Target: the LPD7 domain-containing protein from Campylobacter jejuni

Target sequence: LFRSKVQDNGDSIALNSKNSQNMSEKVSLMLKMAMAKGWDLDNLNIKGSDKFKAEYYKQIAEIQKNKIKELENDFKAKEQKNNEIHQKENKNDLRAIFDTQNDKIKLDSINQKINQIKQELATLTKKSQDLEFIEHLSSHNLS

Starting minibinder sequence: QRRRRINIVLTRNGGRIRAMVFDADDDDDEVFVITPGDTTVVIVPTEVDDDDDIERAVAAAARAYFPN

Computed backbone of the complex, before any changes:
């Protein structure tokens, strides 16, 4: 629904657009291009209006929410499998003790990743909300 | 004077400087840029007399914003 020109020079993705219409679609397109280029979405620089930045942080936060959901599912599946294994084995067996410690390390690693992403998500959400609030104030006439 | 308005987007990654040029005919034209974290970005609003001056304007902007 927009006729904006998009350019990709290898090191950057740039979009020339009139006003802020269709911002969600514009940001979605640019993020898809960045992902197709293999860029690290956790380490991007952006320039643009406050409305563009707010939508950018919102969509990055949605991606991070999906990552958390996937990791939580992975954690639960591994935890259930580990519990089933331990119920079937003799708990004094040296192999069972070693496998239990290794399983705990793997579960802790997933949980640490989840907590890290939750902290990032809170930051992204706050940035987006702050920018939307600033944009809202700029658009209001108090006369 | 009827001068053409453009937006020059300059990027630097390491020693490489690249440029993109966008028309800025309307006051509400905006440029949005996404780059990897090791890329420096500057957007330079510029006026030129005609298309023949664009390359010179880009070179001048690059010298002004990335002198080294």
């Amino acid at each position: 629904l927009f006729r904006s020109k998009v350019q990709d020079n290898g090191d950057s993705i740039a979009l020339n657009s009139k006003n802020s219409q269709n911002m969600s679609e514009k940001v979605s397109l640019m993020l898809k291009m960045a992902m197709a280029k293999g860029w690290d979405l956790d380490n991007l620089n952006i320039k643009g209006s406050d409305k563009f930045k707010a939508e950018y942080y919102k969509q990055i936060a949605e991606i991070q929410k999906n990552k958390i959901k996937e990791l939580e599912n992975d954690f639960k599946a591994k935890e259930q499998k580990n519990n089933e294994i331990h119920q079937k084995e003799n708990k004094n067996d040296l192999r069972a003790i070693f496998d239990t410690q290794n399983d705990k390390i793997k579960l802790d690693s997933i949980n640490q990743k989840i907590n890290q992403i939750k902290q990032e998500l809170a930051t992204l959400t706050k940035k987006s909300q702050d920018l939307e609030f600033i944009e809202h104030l700029s658009s209001h006439n108090l006369s | 004077q009827r001068r053409r308005r453009i937006n020059i987007v300059l990027t630097r990654n390491g020693g490489r400087i690249r440029a993109m040029v966008f028309d800025a005919d309307d006051d509400d034209d905006e440029v949005f840029v996404i780059t990897p974290g090791d890329t420096t970005v500057v957007i330079v609003p510029t006026e030129v007399d005609d298309d023949d001056d664009i390359e010179r304007a880009v070179a001048a902007a690059a010298r002004a914003y990335f002198p080294n």

All structures and binding outcomes here are computer predictions, not measurements.

## Trial 1: E30R

When E30R is applied, predicted binding should stay about the same. Binder position 30, on the third strand, makes a backbone-to-backbone hydrogen bond with target S17 as either glutamate or arginine. That bond needs no particular side chain, which probably explains why reversing the charge matters so little. Elsewhere, binder D29 loses its salt bridge to target K18 and binder F32 loses contact with target M30. The starting design remains the parent sequence, the best so far and the base for the next swap.

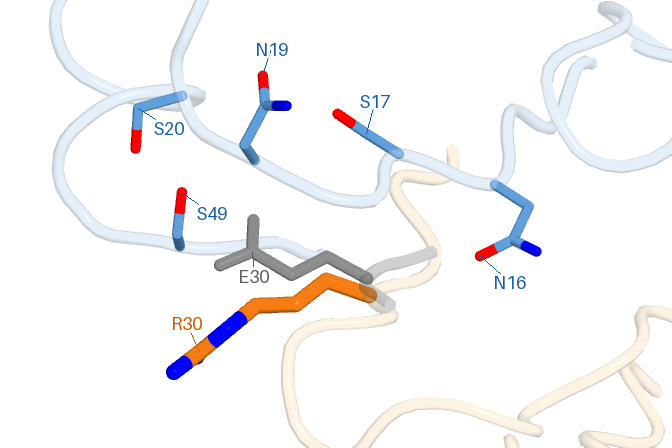
E30R near target N16, S17 and N19, with the old side chain in gray, the new one in orange and target residues in blue. Dashes in these pictures mark polar contacts in a single prediction; only those that persist from model to model count as bonds in the text.

## Trial 2: I34V

Under I34V, the modelled interface becomes neither stronger nor weaker. Binder I34, also on the third strand, pairs its backbone with target I13 and sets its side chain against the target's hydrophobic M30, L44, I46, F52 and Y56. Valine is one carbon shorter and no longer reaches the aromatic rings, but it keeps the rest, which seems to be enough. The parent sequence stays as it is.

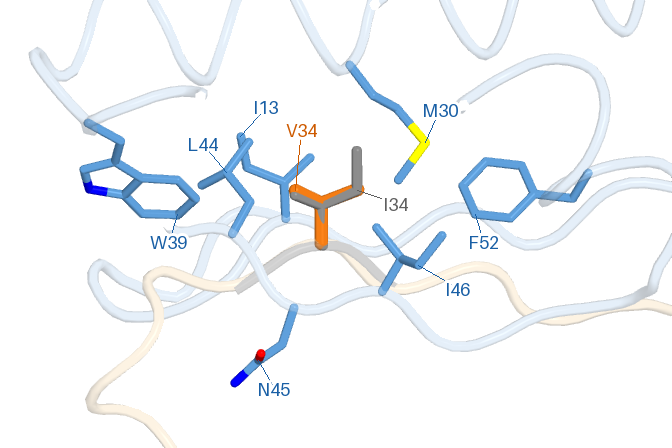
I34V among target I13, M30, L44, I46 and F52.

## Trial 3: F32W/V42Y

The F32W/V42Y variant is predicted to bind about as well as the parent sequence. Binder F32 pairs its backbone with target L15 and lays its ring against target M23, M30, G48 and F52. Tryptophan gives up G48 and adds side-chain contact with target L15, S17, S20 and K26. On the fourth strand, binder V42 only grazes target K47, and tyrosine makes no lasting contact. Binder T39 also loses its backbone hydrogen bond to target N45. There is evidently room for a larger ring at 32, but the pair brings no net gain and is dropped.

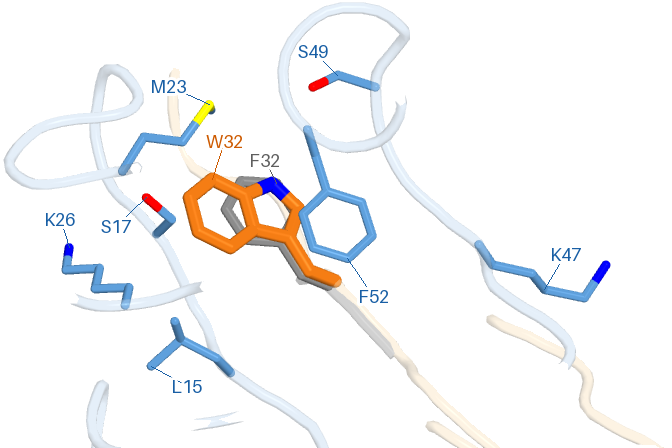
F32W with target L15, S17, M23, K26 and F52.

## Trial 4: R16N/D26E

For the binder carrying R16N/D26E, predicted association is on par with the parent sequence. Asparagine removes the salt bridge from binder R16, on the second strand, to target D11. Binder loop residue 26 goes from brushing target K18 to having no stable partner. The binder's D29 salt bridge and T39 hydrogen bond also go, while its T11 gains a hydrogen bond to target N9 and its D27 meets target K18. These polar contacts appear easy to trade for one another. Neither swap is kept.

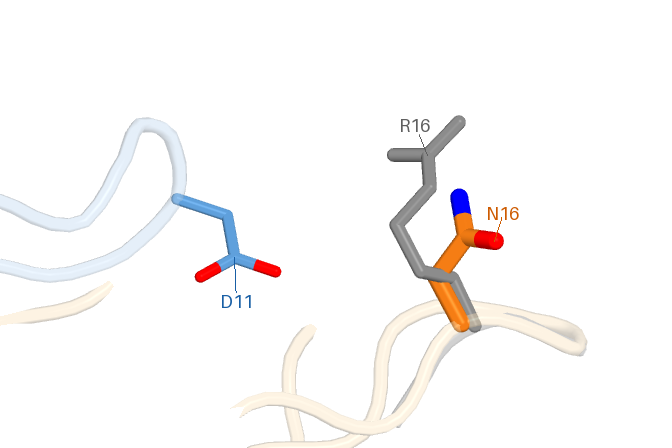
R16N and target D11.

## Trial 5: N13H

Modelling places N13H level with the parent sequence. Binder position 13 is on the first strand, and histidine makes the same marginal contact with target D11 as asparagine. With so little changed at the interface, the flat result makes sense, and N13 stays.

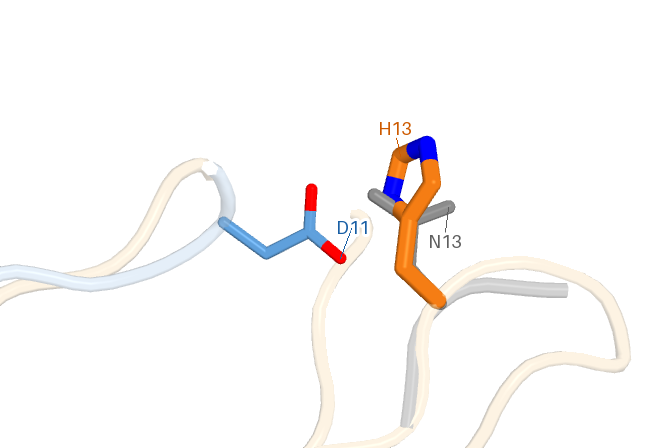
N13H beside target D11.

## Trial 6: F32T/I34W

With F32T/I34W, predicted affinity falls below that of the parent sequence. Threonine at binder position 32 loses target M23 and G48, though it touches target L15, M30 and F52 and hydrogen bonds to the backbone of target K47. Tryptophan at 34 loses target F52 but extends to target I13, V27 and L31. Both positions keep their backbone pairing, and neighboring binder residues pick up contacts with target A14 and N16 as the T39 hydrogen bond disappears.

So a longer list of contacts need not mean a better fit. A small polar residue may cover the hydrophobic surface poorly at 32, or tryptophan may be too bulky at 34. The trial cannot separate these explanations, and both swaps are discarded.

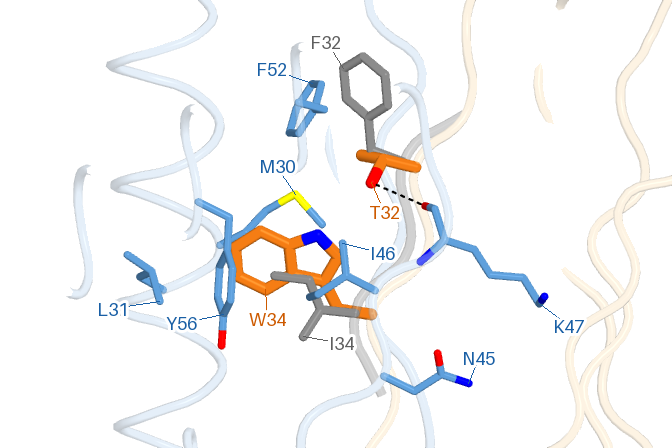
F32T and I34W with target M30, L31, I46, K47, F52 and Y56.

## Trial 7: N13K

When N13K is applied, binding is expected to hold steady. Lysine at binder position 13 rests against target D11 more fully than asparagine does, but no salt bridge appears despite the opposite charges. As with histidine, this position seems to have little influence. The parent sequence is unchanged.

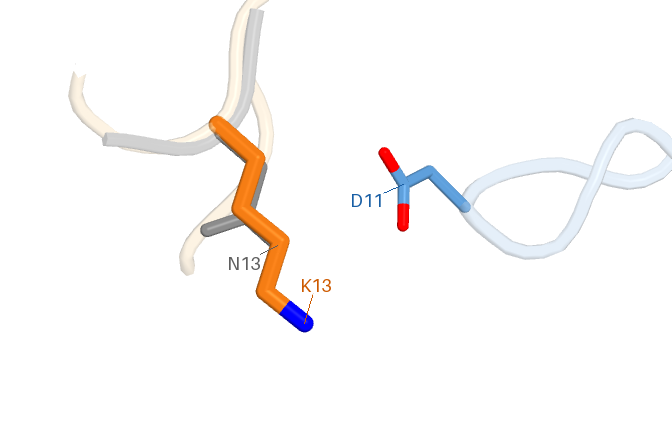
N13K next to target D11.

## Trial 8: D29Q/F32Y

Under D29Q/F32Y, the predicted interface becomes stronger. In the binder loop before the third strand, glutamine at 29 still leans on target K18, without the salt bridge aspartate made. Tyrosine at 32 keeps the backbone bond to target L15 and the packing against target M23, M30 and F52, and trades target G48 for side-chain contact with L15 and S17.

Tyrosine plausibly suits a spot where hydrophobic surface meets a polar rim. However, tryptophan reaches the same residues in trial 3 without a net gain, and Q29 may contribute too, so the credit belongs to the pair. This variant becomes the parent sequence.

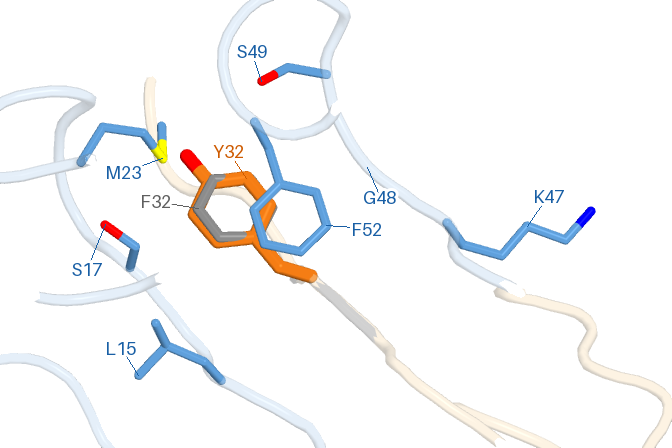
F32Y with target L15, S17, M23, G48 and F52.

## Trial 9: G37P

The G37P variant is predicted to bind more tightly than the parent sequence. Binder G37, in the loop after the third strand, makes backbone hydrogen bonds to target N43 and N45. Proline has no backbone NH to donate, and the N43 bond gives way to packing against that residue, while the N45 bond survives. Elsewhere, binder N7 and T11 gain hydrogen bonds to target N16 and N9 respectively, binder Q29 meets target S17, and binder T39 loses its bond to target N45.

A reasonable inference is that proline stiffens the loop in a shape that fits the target, outweighing the lost bonds. G37P is carried forward.

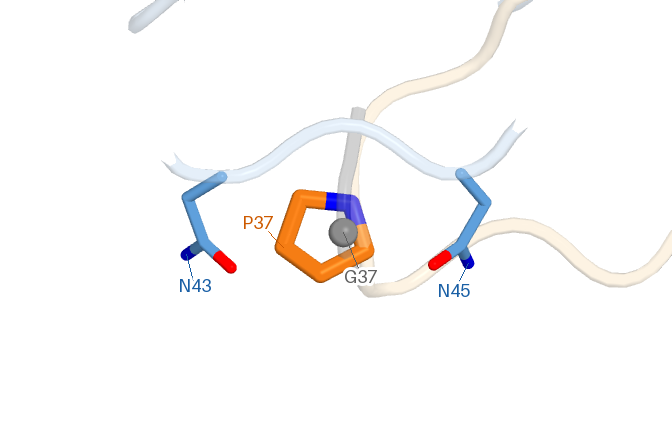
G37P with target N43 and N45.

## Trial 10: A59R

For the binder carrying A59R, computed association matches the parent sequence. Position 59 is in the binder's helix, and neither alanine nor arginine holds any contact with the target. The added charge has no partner across the interface, and the swap is not kept.

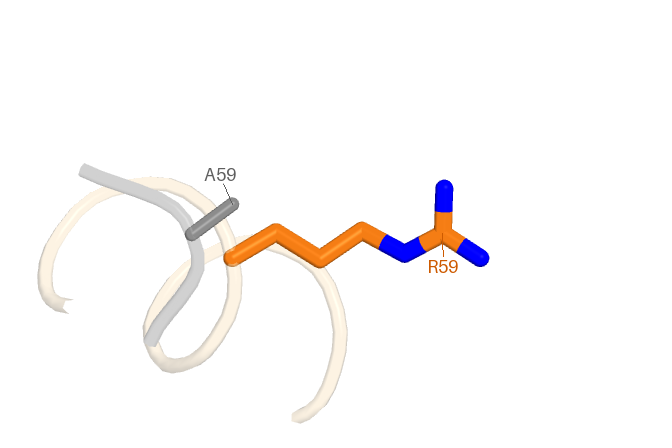
A59R, with no target residue close enough to be drawn.

## Trial 11: F22E/V41I

Modelling puts F22E/V41I below the parent sequence. Binder F22, on the second strand, spreads its ring over target K5, Q7, A14 and N16. Glutamate touches only N16, to which it hydrogen bonds. On the fourth strand, isoleucine at 41 adds target N45 and I46 to valine's contact with K47. The binder's N7 and T11 hydrogen bonds vanish, as does R18's packing against target N9, although binder residues 29, 30 and 32 make new contacts.

Losing the ring is the likelier cause, since a flat aromatic can cover the target's strands in a way a charged side chain cannot. V41I is not tested alone, though, and both swaps are dropped.

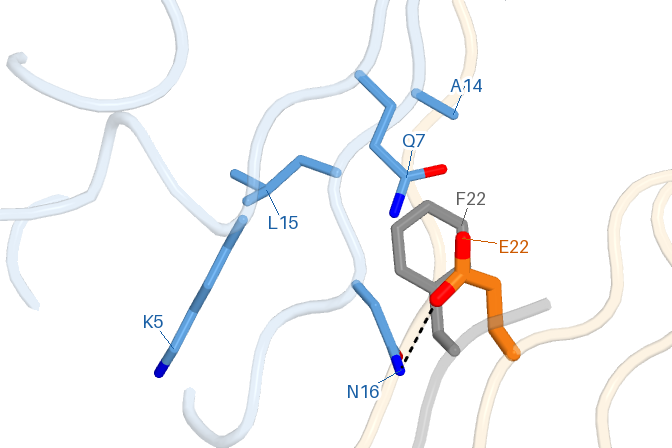
F22E with target K5, Q7, A14 and N16.

## Trial 12: P36L/T39V

With P36L/T39V, predicted affinity improves over the parent sequence. Binder P36, just past the third strand, rests against target W39. Leucine keeps that contact, adds packing against target D11 and forms a backbone-to-backbone hydrogen bond with it. In the same binder loop, T39 only skims target D11 and N45, whereas valine settles against D11. Binder N13 and Q29 also gain hydrogen bonds, to target D11 and N16 respectively.

Replacing proline frees a backbone NH, which probably lets the strand pairing run further. Compare position 37, where adding proline helps: its value depends on the exact site. Either swap could contribute here, and both join the parent sequence.

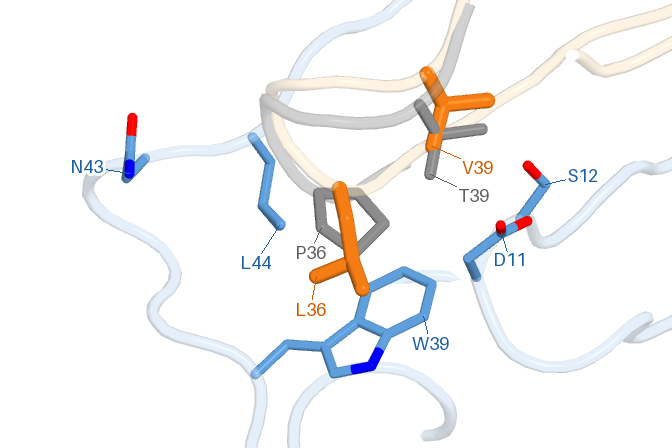
P36L and T39V with target D11, S12 and W39.

## Trial 13: D28E

When D28E is applied, modelled binding should remain much as it is. Binder loop residue 28 is only just within reach of target S17, K18 and N19, as either aspartate or glutamate. The longer side chain keeps the charge and finds nothing new, so D28 stays.

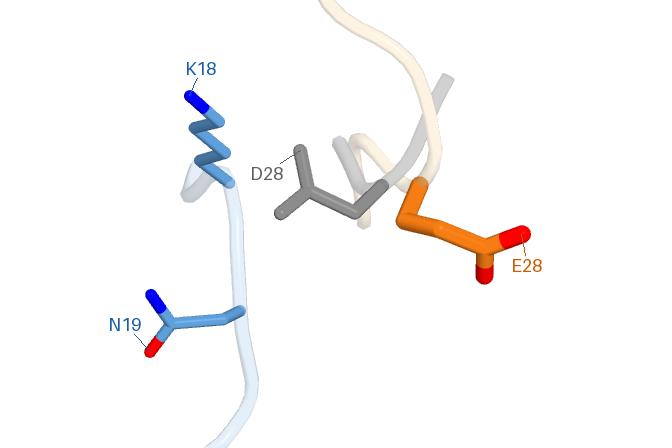
D28E near target K18 and N19.

## Trial 14: E30Q/I34L

Under E30Q/I34L, the predicted interface is about as strong as that of the parent sequence. Binder Q30 keeps the backbone bond to target S17, again suggesting that charge matters little there. Binder L34 keeps its backbone bond to target I13 and its packing against target M30, L44 and Y56, but loses I46 and F52. Together with trial 2, this suggests the pocket accepts several medium-sized aliphatic shapes. Neither swap is adopted.

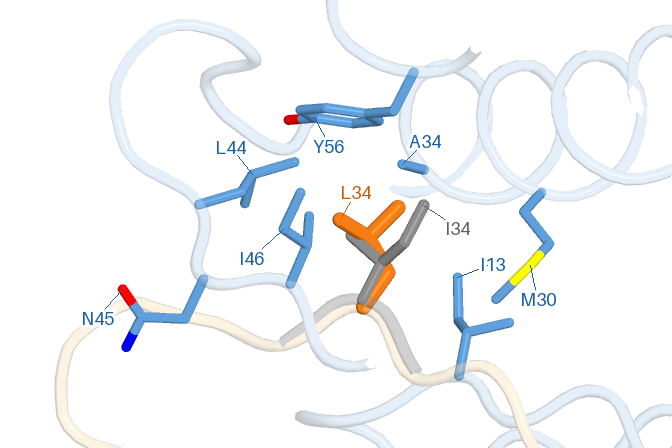
I34L among target I13, M30, L44, I46 and Y56.

## Trial 15: D26N/T35D

The D26N/T35D variant is predicted to bind far less well than the parent sequence. It has no reliable bound arrangement, so there are no new contacts to inspect. In the parent sequence, binder D26 hardly reaches target K18, while binder T35, on the third strand, packs against target S12 and pairs its backbone with target N45.

T35D is the stronger suspect, although it is not isolated. Threonine favors strand geometry, whereas aspartate is a poor strand former and would bring negative charge near target D11. Both swaps are discarded.

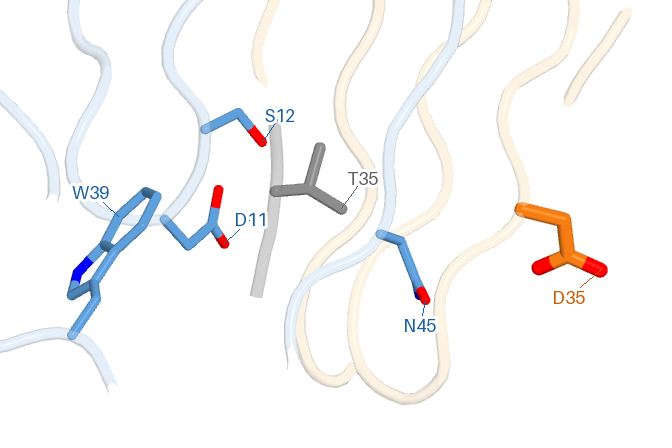
T35D, laid onto the parent sequence's pose, with target D11, S12, W39 and N45.

## Trial 16: R18A/D26E

For the binder carrying R18A/D26E, predicted association is level with the parent sequence. Binder R18, on the second strand, packs against target N9, hydrogen bonds to its backbone and forms a salt bridge with target D11. Alanine keeps only a faint contact with N9, and binder E26 again loses touch with target K18. The contacts do not explain why so much can go at no cost, though exposed polar interactions often gain little over those with water. The parent sequence stands.

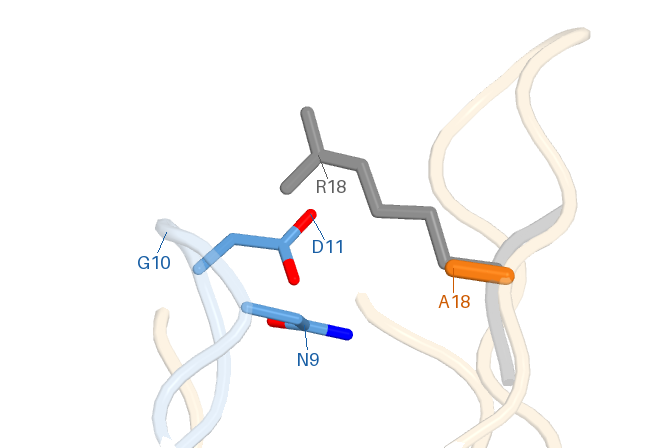
R18A with target N9, G10 and D11.

## The final design

The best design comes from trial 12. It carries D29Q/F32Y/P36L/G37P/T39V and is predicted to bind far better than the starting design, with a confidently modelled interface.

Final sequence: QRRRRINIVLTRNGGRIRAMVFDADDDDQEVYVITLPDVTVVIVPTEVDDDDDIERAVAAAARAYFPN

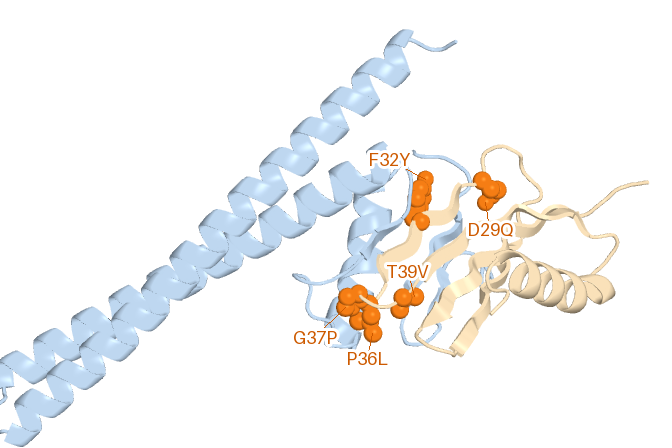
The whole final complex, with the target in pale blue, the binder in pale orange and the side chains that differ from the start as orange spheres.

## What this target wants

The predictions favor a binder strand that pairs with the target along both edges. Binder residues 30, 32, 34 and 36 make backbone bonds to target S17, L15, I13 and D11, while 33 and 35 pair with target K47 and N45. On that strand they favor an aromatic at 32 against target M23, M30 and F52, with tyrosine alongside Q29 the best combination tried. Position 34 suits isoleucine, valine or leucine, and 35 is best left as threonine. The following loop does best with leucine at 36, proline at 37 and valine at 39, and a ring at binder position 22 appears worth keeping to cover target Q7, A14 and N16.

The combinations to avoid are threonine at 32 with tryptophan at 34, F22E/V41I and, above all, D26N/T35D. Swaps at binder positions 13, 16, 18, 28, 30 and 59 make little predicted difference, so backbone pairing and well-fitted packing look more valuable here than peripheral salt bridges.